Computational notebook: a three-helix minibinder against a RES domain-containing protein

The target is a RES domain-containing protein from Alphaproteobacteria; the sequence may cover only one domain of it. Structures and binding effects alike are computed here, not measured: plausible as they may look, they remain predictions.

Target sequence: MPNEVVDSAPIVPWSGNAYRLIPSRFPPVNVYDGLIASDRLDEIVSVENITNPRLRSLDRLQRNAADGANADPKLQNWNLAPFAYGNPDGSTFFDEQRPCLELSLEQQTALAVSVAKRQSFMEATSEAPIGLDMRMLCTPINGVFWDLRQVSRSVAAMDQLSRYDLGTRMPENANGILYRPIERPTGACVAILTGDVLQRSQQTVHFRYVWDGSRISELYAFDNQGKRIEAGRLAGHEDVLEAA
Starting binder, 75 residues: SKIKKETLEEMEYLIRKFKRHVKRVKDEELKKKLNKILKLYEEAKKEEDDEEIKLILKIAKRIYYYSVDFAQNFL

Predicted starting complex, target first:
């Protein structure tokens, strides 16, 4: 029943700007205070410190912004990394075996998706209250996509294994999948399987998400005015980026 | 004192993801240290040291999520 309706979904050309948020830095490494009376705690903390992304993330963002030596948009680091390393947790329609870049077709949709992803990340890493500095990337795209936007309720009802099965049925001549994200059902996202459809990504607006230790409840946009945005309003139809 | 079945399943799923990530790490020094975390996990499981298991998994989880985020967004 859902498969029959989904199988008839068309392949459509789509061209325009797409968006995602990337972090610019993360909170300091949490050093466990030795509640476990064991020399092994020091070893474990040493390994975590070696992988501390705070120091790496800041330098990387500055280098990626200055990456002008490579004119091929596919080889730009922001465009290359999602396909070179993949998604070990998989994506909406593809498991970890098939790298996929997910972008949003509207800035507000990108924020809604990003806030949900950062919420899960901050929960999983057990971070203390802190502001998250995020930068929006704008990536022009031009490709042909399997358009599941008209069947979004059926897709939203699927579990992960069902969505992965759905991904295997994407027509071979599609560059990816257009769909509506649960995070903002009035918006659209695109799951992209090839960097060939991407033009150069550019940094745009800077945001700060406020993590209070359990939730991201608000954001600040730094597009010349420092606007405050309630995170809960991102999912709705109302355009809060202009009204805030 | 025993870890619930459902929690154990979540822990083993995270460990499997961590192992897959370690296979992709190219820096041999880092890979060696990450494999030591896996050894510490197995030792903690054998001794049923629930607090050490939770600590090791918390650190592994942080390393996993930061490493994935770094690779996808920064390189």
């Amino acid at each position: 029943m859902p498969n029959e309706v989904v199988d008839s979904a068309p392949i459509v050309p789509w061209s325009g700007n797409a968006y995602r948020l990337i972090p610019s830095r993360f909170p300091p490494v949490n050093v466990y205070d030795g509640l476990i009376a064991s020399d092994r705690l020091d070893e474990i903390v040493s390994v975590e410190n070696i992988t501390n992304p705070r120091l790496r993330s800041l330098d990387r963002l500055q280098r990626n912004a200055a990456d002008g030596a490579n004119a091929d948009p596919k080889l730009q680091n922001w465009n290359l990394a999602p396909f070179a390393y993949g998604n070990p947790d998989g994506s909406t329609f593809f498991d970890e075996q098939r790298p996929c870049l997910e972008l949003s077709l509207e800035q507000q949709t990108a924020l809604a998706v990003s806030v949900a992803k950062r919420q899960s990340f901050m929960e999983a890493t057990s971070e203390a209250p802190i502001g998250l500095d995020m930068r929006m990337l704008c990536t022009p795209i031009n490709g042909v996509f399997w358009d599941l936007r008209q069947v979004s309720r059926s897709v939203a009802a699927m579990d992960q294994l069902s969505r992965y099965d759905l991904g295997t049925r994407m027509p071979e001549n599609a560059n990816g999948i257009l769909y509506r994200p649960i995070e903002r059902p009035t918006g659209a996202c695109v799951a992209i399987l090839t960097g060939d459809v991407l033009q150069r990504s550019q940094q745009t607006v800077h945001f700060r998400y406020v993590w209070d230790g359990s939730r991201i409840s608000e954001l600040y946009a730094f597009d010349n005015q420092g606007k405050r945005i309630e995170a809960g309003r991102l999912a709705g139809h109302e355009d809060v980026l202009e009204a805030a | 004192s025993k870890i619930k079945k459902e929690t154990l399943e979540e822990m083993e799923y995270l460990i499997r993801k961590f192992k897959r990530h370690v296979k992709r790490v190219k820096d041999e020094e880092l890979k060696k240290k990450l494999n030591k975390i896996l050894k510490l996990y197995e030792e903690a499981k054998k001794e049923e040291d629930d607090e050490e298991i939770k600590l090791i998994l918390k650190i592994a989880k942080r390393i996993y999520y930061y490493s994935v985020d770094f690779a996808q967004n920064f390189l």

The site on the target is mixed. Leu41 and Ile44 give it a greasy helical patch, with Arg40 and Glu43 close by. Arg56 and Arg60 add positive charge. A loop runs from Tyr85 through Gly86 and Asn87 to Pro88 and Asp89, and another stretch combines Phe26, Phe121, Ala124, Thr125 and Glu127. In the starting model, helix 3 of the binder supplies most of the contacts, while helices 1 and 2 add charged and nonpolar ones at the edges. Each round below changes the working design, meaning the best binder so far.

1. Evaluated A71M, near the end of helix 3. This binder is predicted to bind more strongly than the starting design, and it becomes the working design. Ala71 touches the target's Tyr85, and Met71 still does. The longer nonpolar side chain can probably cover more of that aromatic ring. Nearby, the binder's His21 gains a hydrogen bond to Tyr85, while its Gln72 loses one to the target's Asn87.

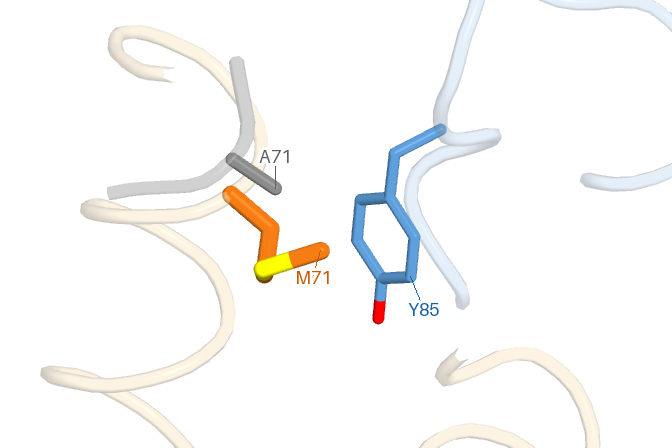
A71M in close-up, with the old side chain in gray, the new one in orange and the target's Tyr85 in blue. Only one of the repeated predictions is pictured each time, with dashes for its possible hydrogen bonds; the text goes by what most predictions agree on, which may be fewer bonds.

2. The substitution is F70E, also on helix 3. Of the two, the working design and the F70E variant, the better predicted binder is the variant, which is carried forward. Phe70 lies against the target's Pro53, Arg56, Ser57 and Arg60. Glu70 keeps contact with Pro53 and Arg60 and adds a salt bridge to Arg60. A negative side chain likely suits this positive patch better than a purely nonpolar ring.

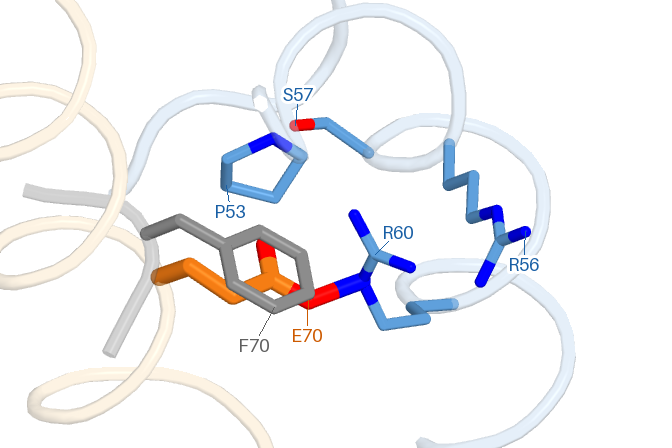
F70E in close-up, with the target's Pro53, Arg56, Ser57 and Arg60.

3. Grafting Q72N onto the working design is predicted to loosen its grip on the target by a large margin, so the working design stays. Gln72, on helix 3, contacts the target's Tyr85 and hydrogen-bonds to Asn87 and to the backbone of Gly86. Asn72 keeps only faint contacts around Pro82 and Gly86 to Pro88. Asparagine has the same amide on a shorter side chain, which may not reach as well.

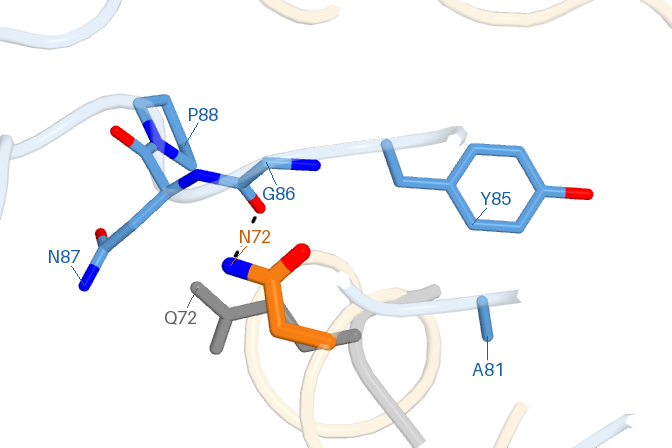
Q72N in close-up, with the target's Ala81, Tyr85, Gly86, Asn87 and Pro88.

4. Evaluated E43I on helix 2 together with L55E and M71A on helix 3. The triple variant is predicted to bind more strongly than the working design and replaces it. Glu43 gives up a salt bridge to the target's Arg40, though Ile43 still rests against that residue. Leu55 touches Tyr32 and Leu41; Glu55 touches Leu35 instead. Ala71, restored, keeps the contact with Tyr85. The contacts do not explain the gain, and it cannot be assigned to any one substitution.

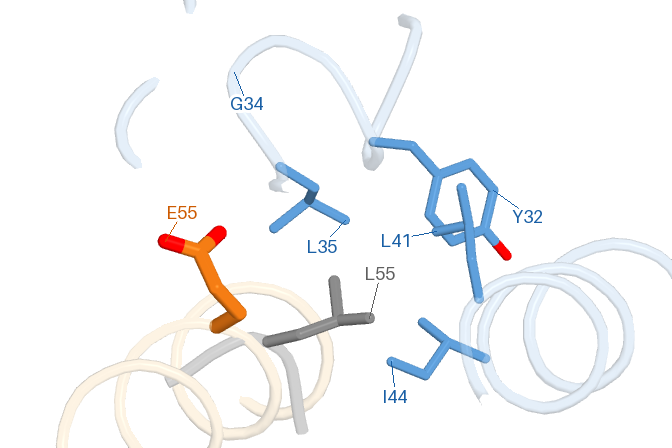
L55E in close-up, with the target's Tyr32, Gly34, Leu35, Leu41 and Ile44.

5. The substitutions are T7I on helix 1, K32E on helix 2 and Q72N on helix 3. Of the two, the working design and this triple variant, the better predicted binder is the working design, which stays. Positions 7 and 32 have no steady contact with the target before or after. At 72, the hydrogen bonds to Asn87 and the Gly86 backbone disappear again. His21 also leaves Tyr85 for Pro88. The shorter amide is a possible cause, but the three changes are not separated here.

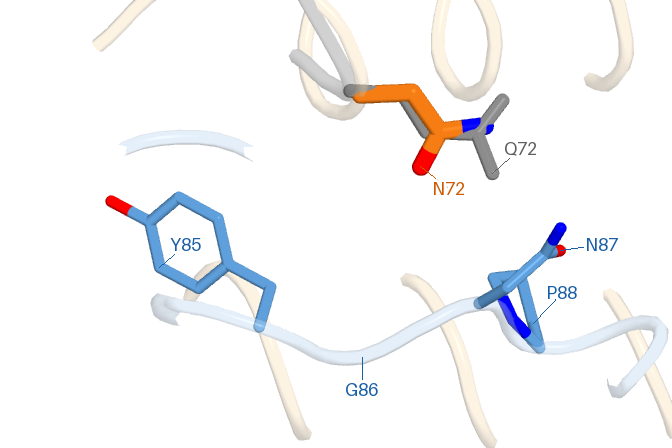
Q72N in close-up, with the target's Tyr85, Gly86, Asn87 and Pro88.

6. Grafting Q72N alone onto the working design is predicted to loosen its grip on the target, and the working design stays. Asn72 again loses both of Gln72's hydrogen bonds and its contact with Tyr85, leaving weak touches on Ala81, Pro82 and Asn87. The binder's Arg20 gains a hydrogen bond to the backbone of Pro88, apparently without making up the loss. Shorter reach remains the likeliest reading.

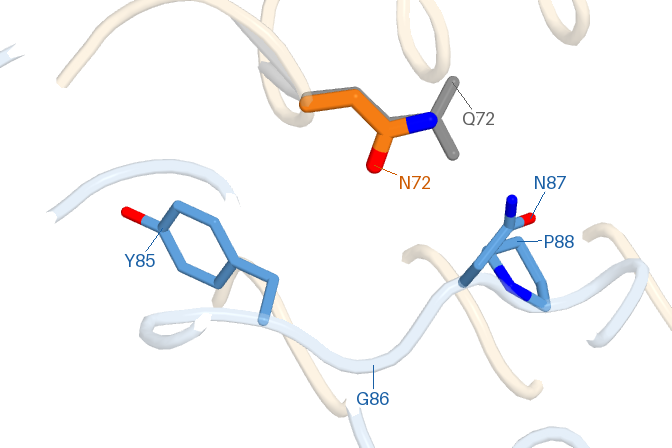
Q72N as a single substitution, with the target's Tyr85, Gly86, Asn87 and Pro88.

7. Evaluated Y13E on helix 1 with E52L and A71I on helix 3. This variant is predicted to bind far more weakly than the working design, which stays. Tyr13 has only a marginal contact with the target's Asp89, and Glu13 has none. Glu52 trades its salt bridge to Arg40 for nonpolar contact with Arg40 and Leu41. Residue 71 moves from Tyr85 to Pro88 as the whole pose shifts. Losing the charge pair at 52 may contribute, but the blame is shared.

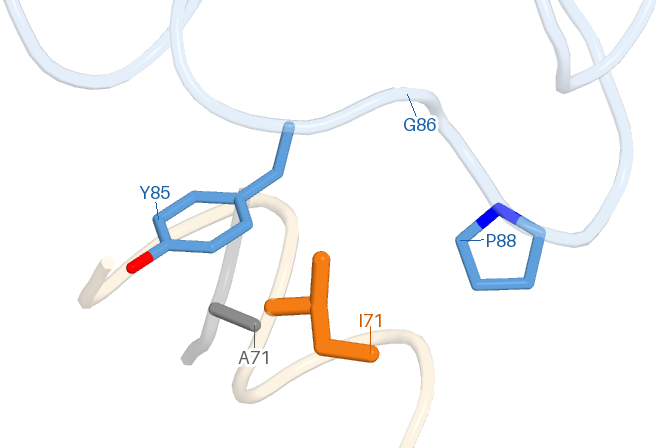
A71I in close-up, with the target's Tyr85, Gly86 and Pro88.

8. The substitutions are E29Y on helix 2, with R62E and A71M on helix 3. Of the two, the working design and the variant, the better predicted binder is the working design, by a wide margin. Arg62 touches Val31 and Thr125 and hydrogen-bonds to several backbone positions of the target. Glu62 instead places a negative charge near the target's Glu127, a probable source of repulsion. Tyr29 loses Glu29's contact with Ile50, while Met71 still meets Tyr85.

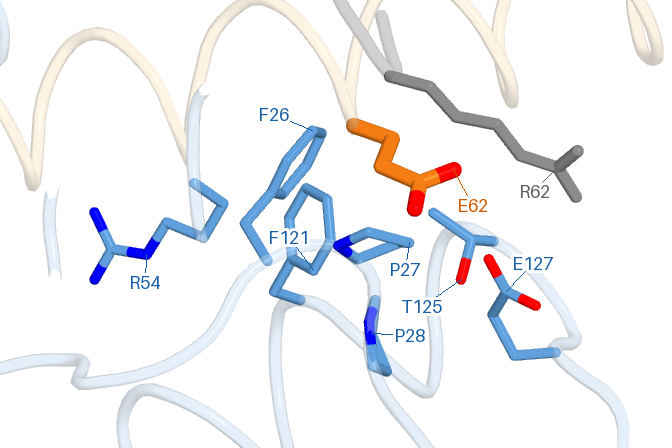
R62E in close-up, with the target's Phe26, Pro27, Pro28, Arg54, Phe121, Thr125 and Glu127.

9. Grafting I59M, Y66N and E70Y, all on helix 3, onto the working design is predicted to loosen its grip on the target severely. The working design stays. Tyr66 lies among Phe26, Arg54, Phe121 and Thr125 and hydrogen-bonds to Glu127; Asn66 touches only Pro27. Tyr70 loses Glu70's salt bridges to Arg56 and Arg60, and Met59 keeps just Leu35 of Ile59's contacts. Lost aromatic surface and lost charge pairing are both plausible causes.

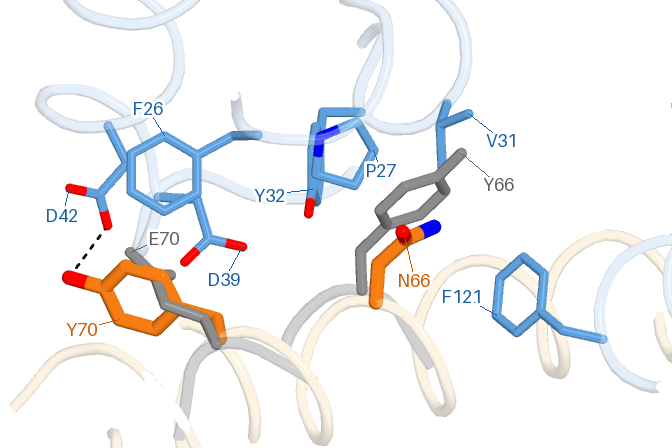
Y66N and E70Y in close-up, with the target's Phe26, Pro27, Val31, Tyr32, Asp39, Asp42 and Phe121.

10. Evaluated E52K, a single substitution on helix 3. This binder is predicted to bind far more weakly than the working design, which stays. Glu52 forms a salt bridge with the target's Arg40; Lys52 has no steady contact. Reversing the charge puts positive near positive, which likely explains much of the loss.

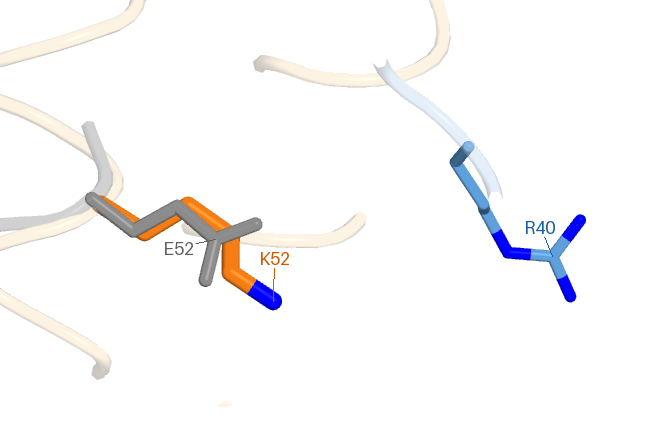
E52K in close-up, with the target's Arg40.

11. The substitutions are K36L on helix 2, with E52Q and A71R on helix 3. Of the two, the working design and the variant, the better predicted binder is clearly the working design. Lys36 gives up a hydrogen bond to Ser46 and contact with Val47, and Leu36 touches Glu43 instead. Gln52 has no charge to pair with Arg40 and barely reaches it. Arg71 still meets Tyr85, but His21 loses that residue. The lost salt bridge is a reasonable suspect, not an isolated one.

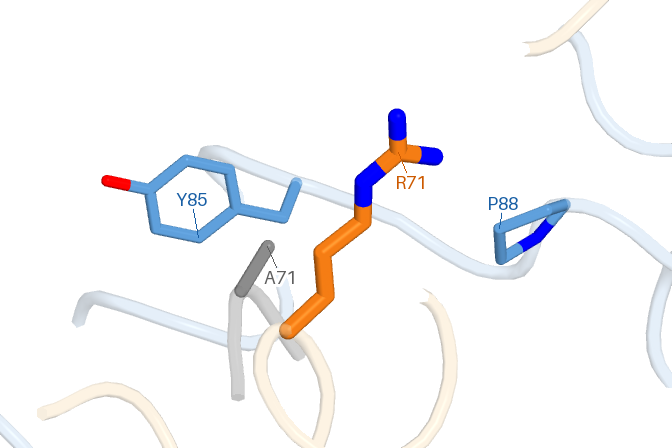
A71R in close-up, with the target's Tyr85 and Pro88.

12. Grafting D27N and E47A, both in loops, and N73R on helix 3 onto the working design is predicted to loosen its grip on the target. The working design stays. Asp27 has only a slight contact with Arg56, and Asn27 has none. Ala47 cannot keep Glu47's salt bridge to Arg40. Arg73 swaps Ile22 for Arg25 and Phe26 while holding Pro23, and the pose shifts. Placing Arg73 beside the target's Arg25 may be unfavorable, though no single change can be blamed.

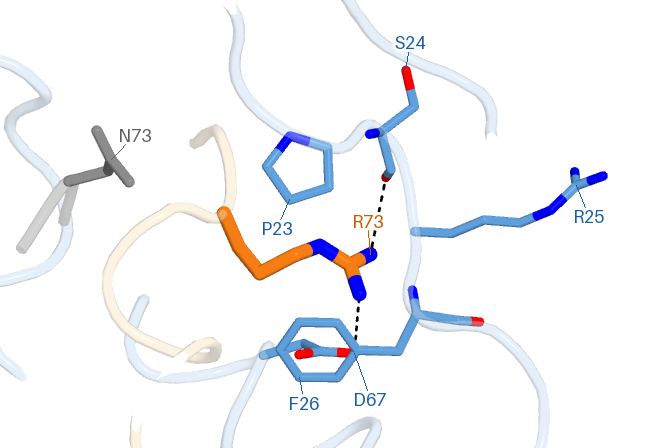
N73R, with the old binder laid onto the new pose, and the target's Pro23, Ser24, Arg25, Phe26 and Asp67.

13. Evaluated L40A on helix 2, E47R in the following loop and D69N on helix 3. This variant is predicted to bind far more weakly than the working design, which stays. The model finds no reliable placement for it, so its new contacts cannot be read. What is at stake is clearer: Leu40 touches Arg40, Glu43 and Ile44, Glu47 pairs with Arg40, and Asp69 pairs with Arg118. The changes remove nonpolar bulk and two negative charges, a likely but unseparated cost.

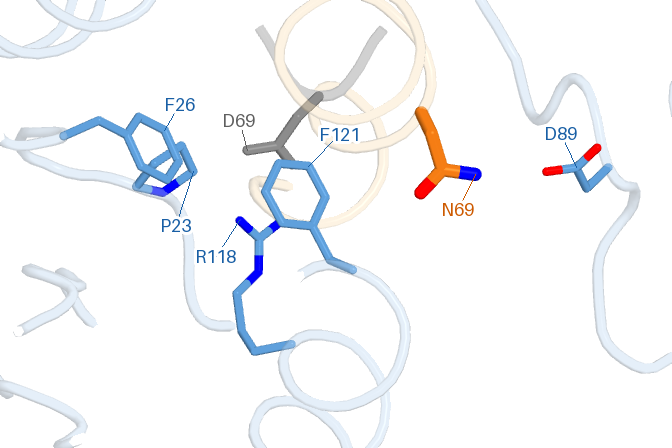
D69N, with the variant laid onto the earlier design's pose, and the target's Pro23, Phe26, Asp89, Arg118 and Phe121.

14. The substitutions are I37M on helix 2, with V68L and A71Y on helix 3. Of the two, the working design and the variant, the better predicted binder is the working design. Met37 adds a faint touch on Ile44. Leu68 keeps Pro88 but drops Tyr85, while Tyr71 still meets Tyr85. His21 loses both its hydrogen bond and its contact with Tyr85. Crowding by the larger residue 71 is possible, but the contacts do not settle it.

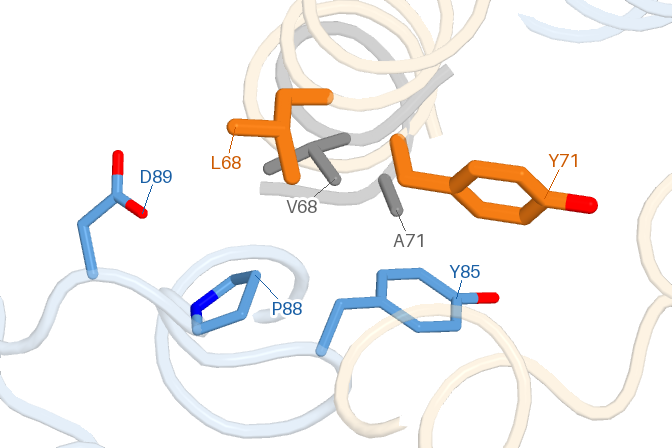
V68L and A71Y in close-up, with the target's Tyr85, Pro88 and Asp89.

15. Grafting T7I on helix 1, K36L on helix 2 and Q72N on helix 3 onto the working design is predicted to improve its grip on the target, and the variant becomes the working design. Ile7 has no steady contact with the target. Leu36 loses Lys36's bond to Ser46 and only grazes Tyr32 and Ile44. Asn72 this time keeps the hydrogen bond to the Gly86 backbone, though not the one to Asn87. The pose shifts, and Arg24 now bonds to the backbone of Glu96. That new setting may let the shorter amide work, but the contacts do not show which substitution matters.

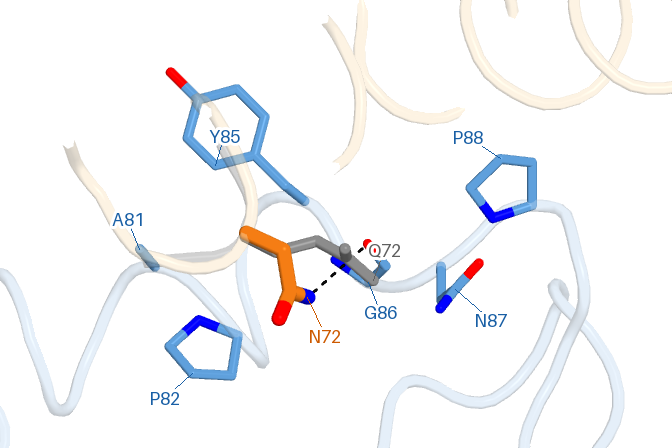
Q72N in close-up, with the target's Ala81, Pro82, Tyr85, Gly86, Asn87 and Pro88.

The overall best is the round 15 design, predicted to bind far more strongly than the starting one. It differs by T7I, K36L, E43I, L55E, F70E and Q72N.

Final binder: SKIKKEILEEMEYLIRKFKRHVKRVKDEELKKKLNLILKLYEIAKKEEDDEEIKEILKIAKRIYYYSVDEANNFL

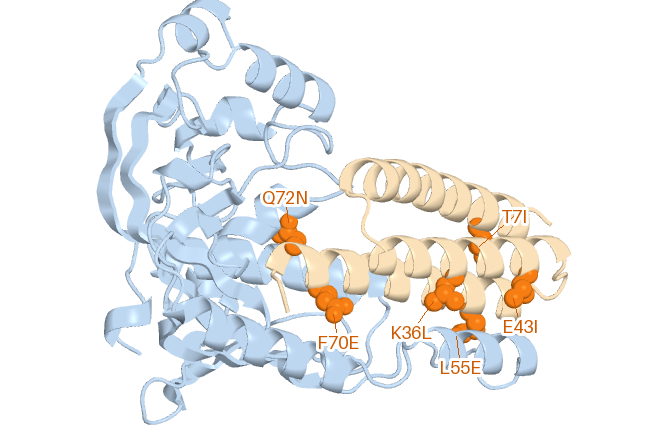
The whole final complex, with the target in pale blue, the binder in pale orange and the side chains that differ from the start as orange spheres.

What this target wants from a binder, as far as the predictions go, is a third helix that matches its alternating charge and grease. They favor a negative side chain at 70, facing Arg60; F70E is the clearest single gain. They favor Arg62 near Glu127, Tyr66 among Phe26, Phe121 and Thr125, and Asp69 opposite Arg118, although each of these was changed only alongside others. Glu52 looks worth keeping: E52K fails alone, and variants with leucine or glutamine there also fare far worse, yet the final model shows no contact for it, so its role is uncertain. Position 72 needs a polar side chain that can hydrogen-bond to the Gly86 backbone. Glutamine is the safer choice in the earlier pose, and asparagine is favored only in the round 15 combination. At 71, small alanine serves well in the final design; methionine helps once, while bulkier or charged replacements appear only in losing combinations. The things to avoid are positive charge facing Arg40, negative charge near Glu127, and the loss of aromatic surface at 66.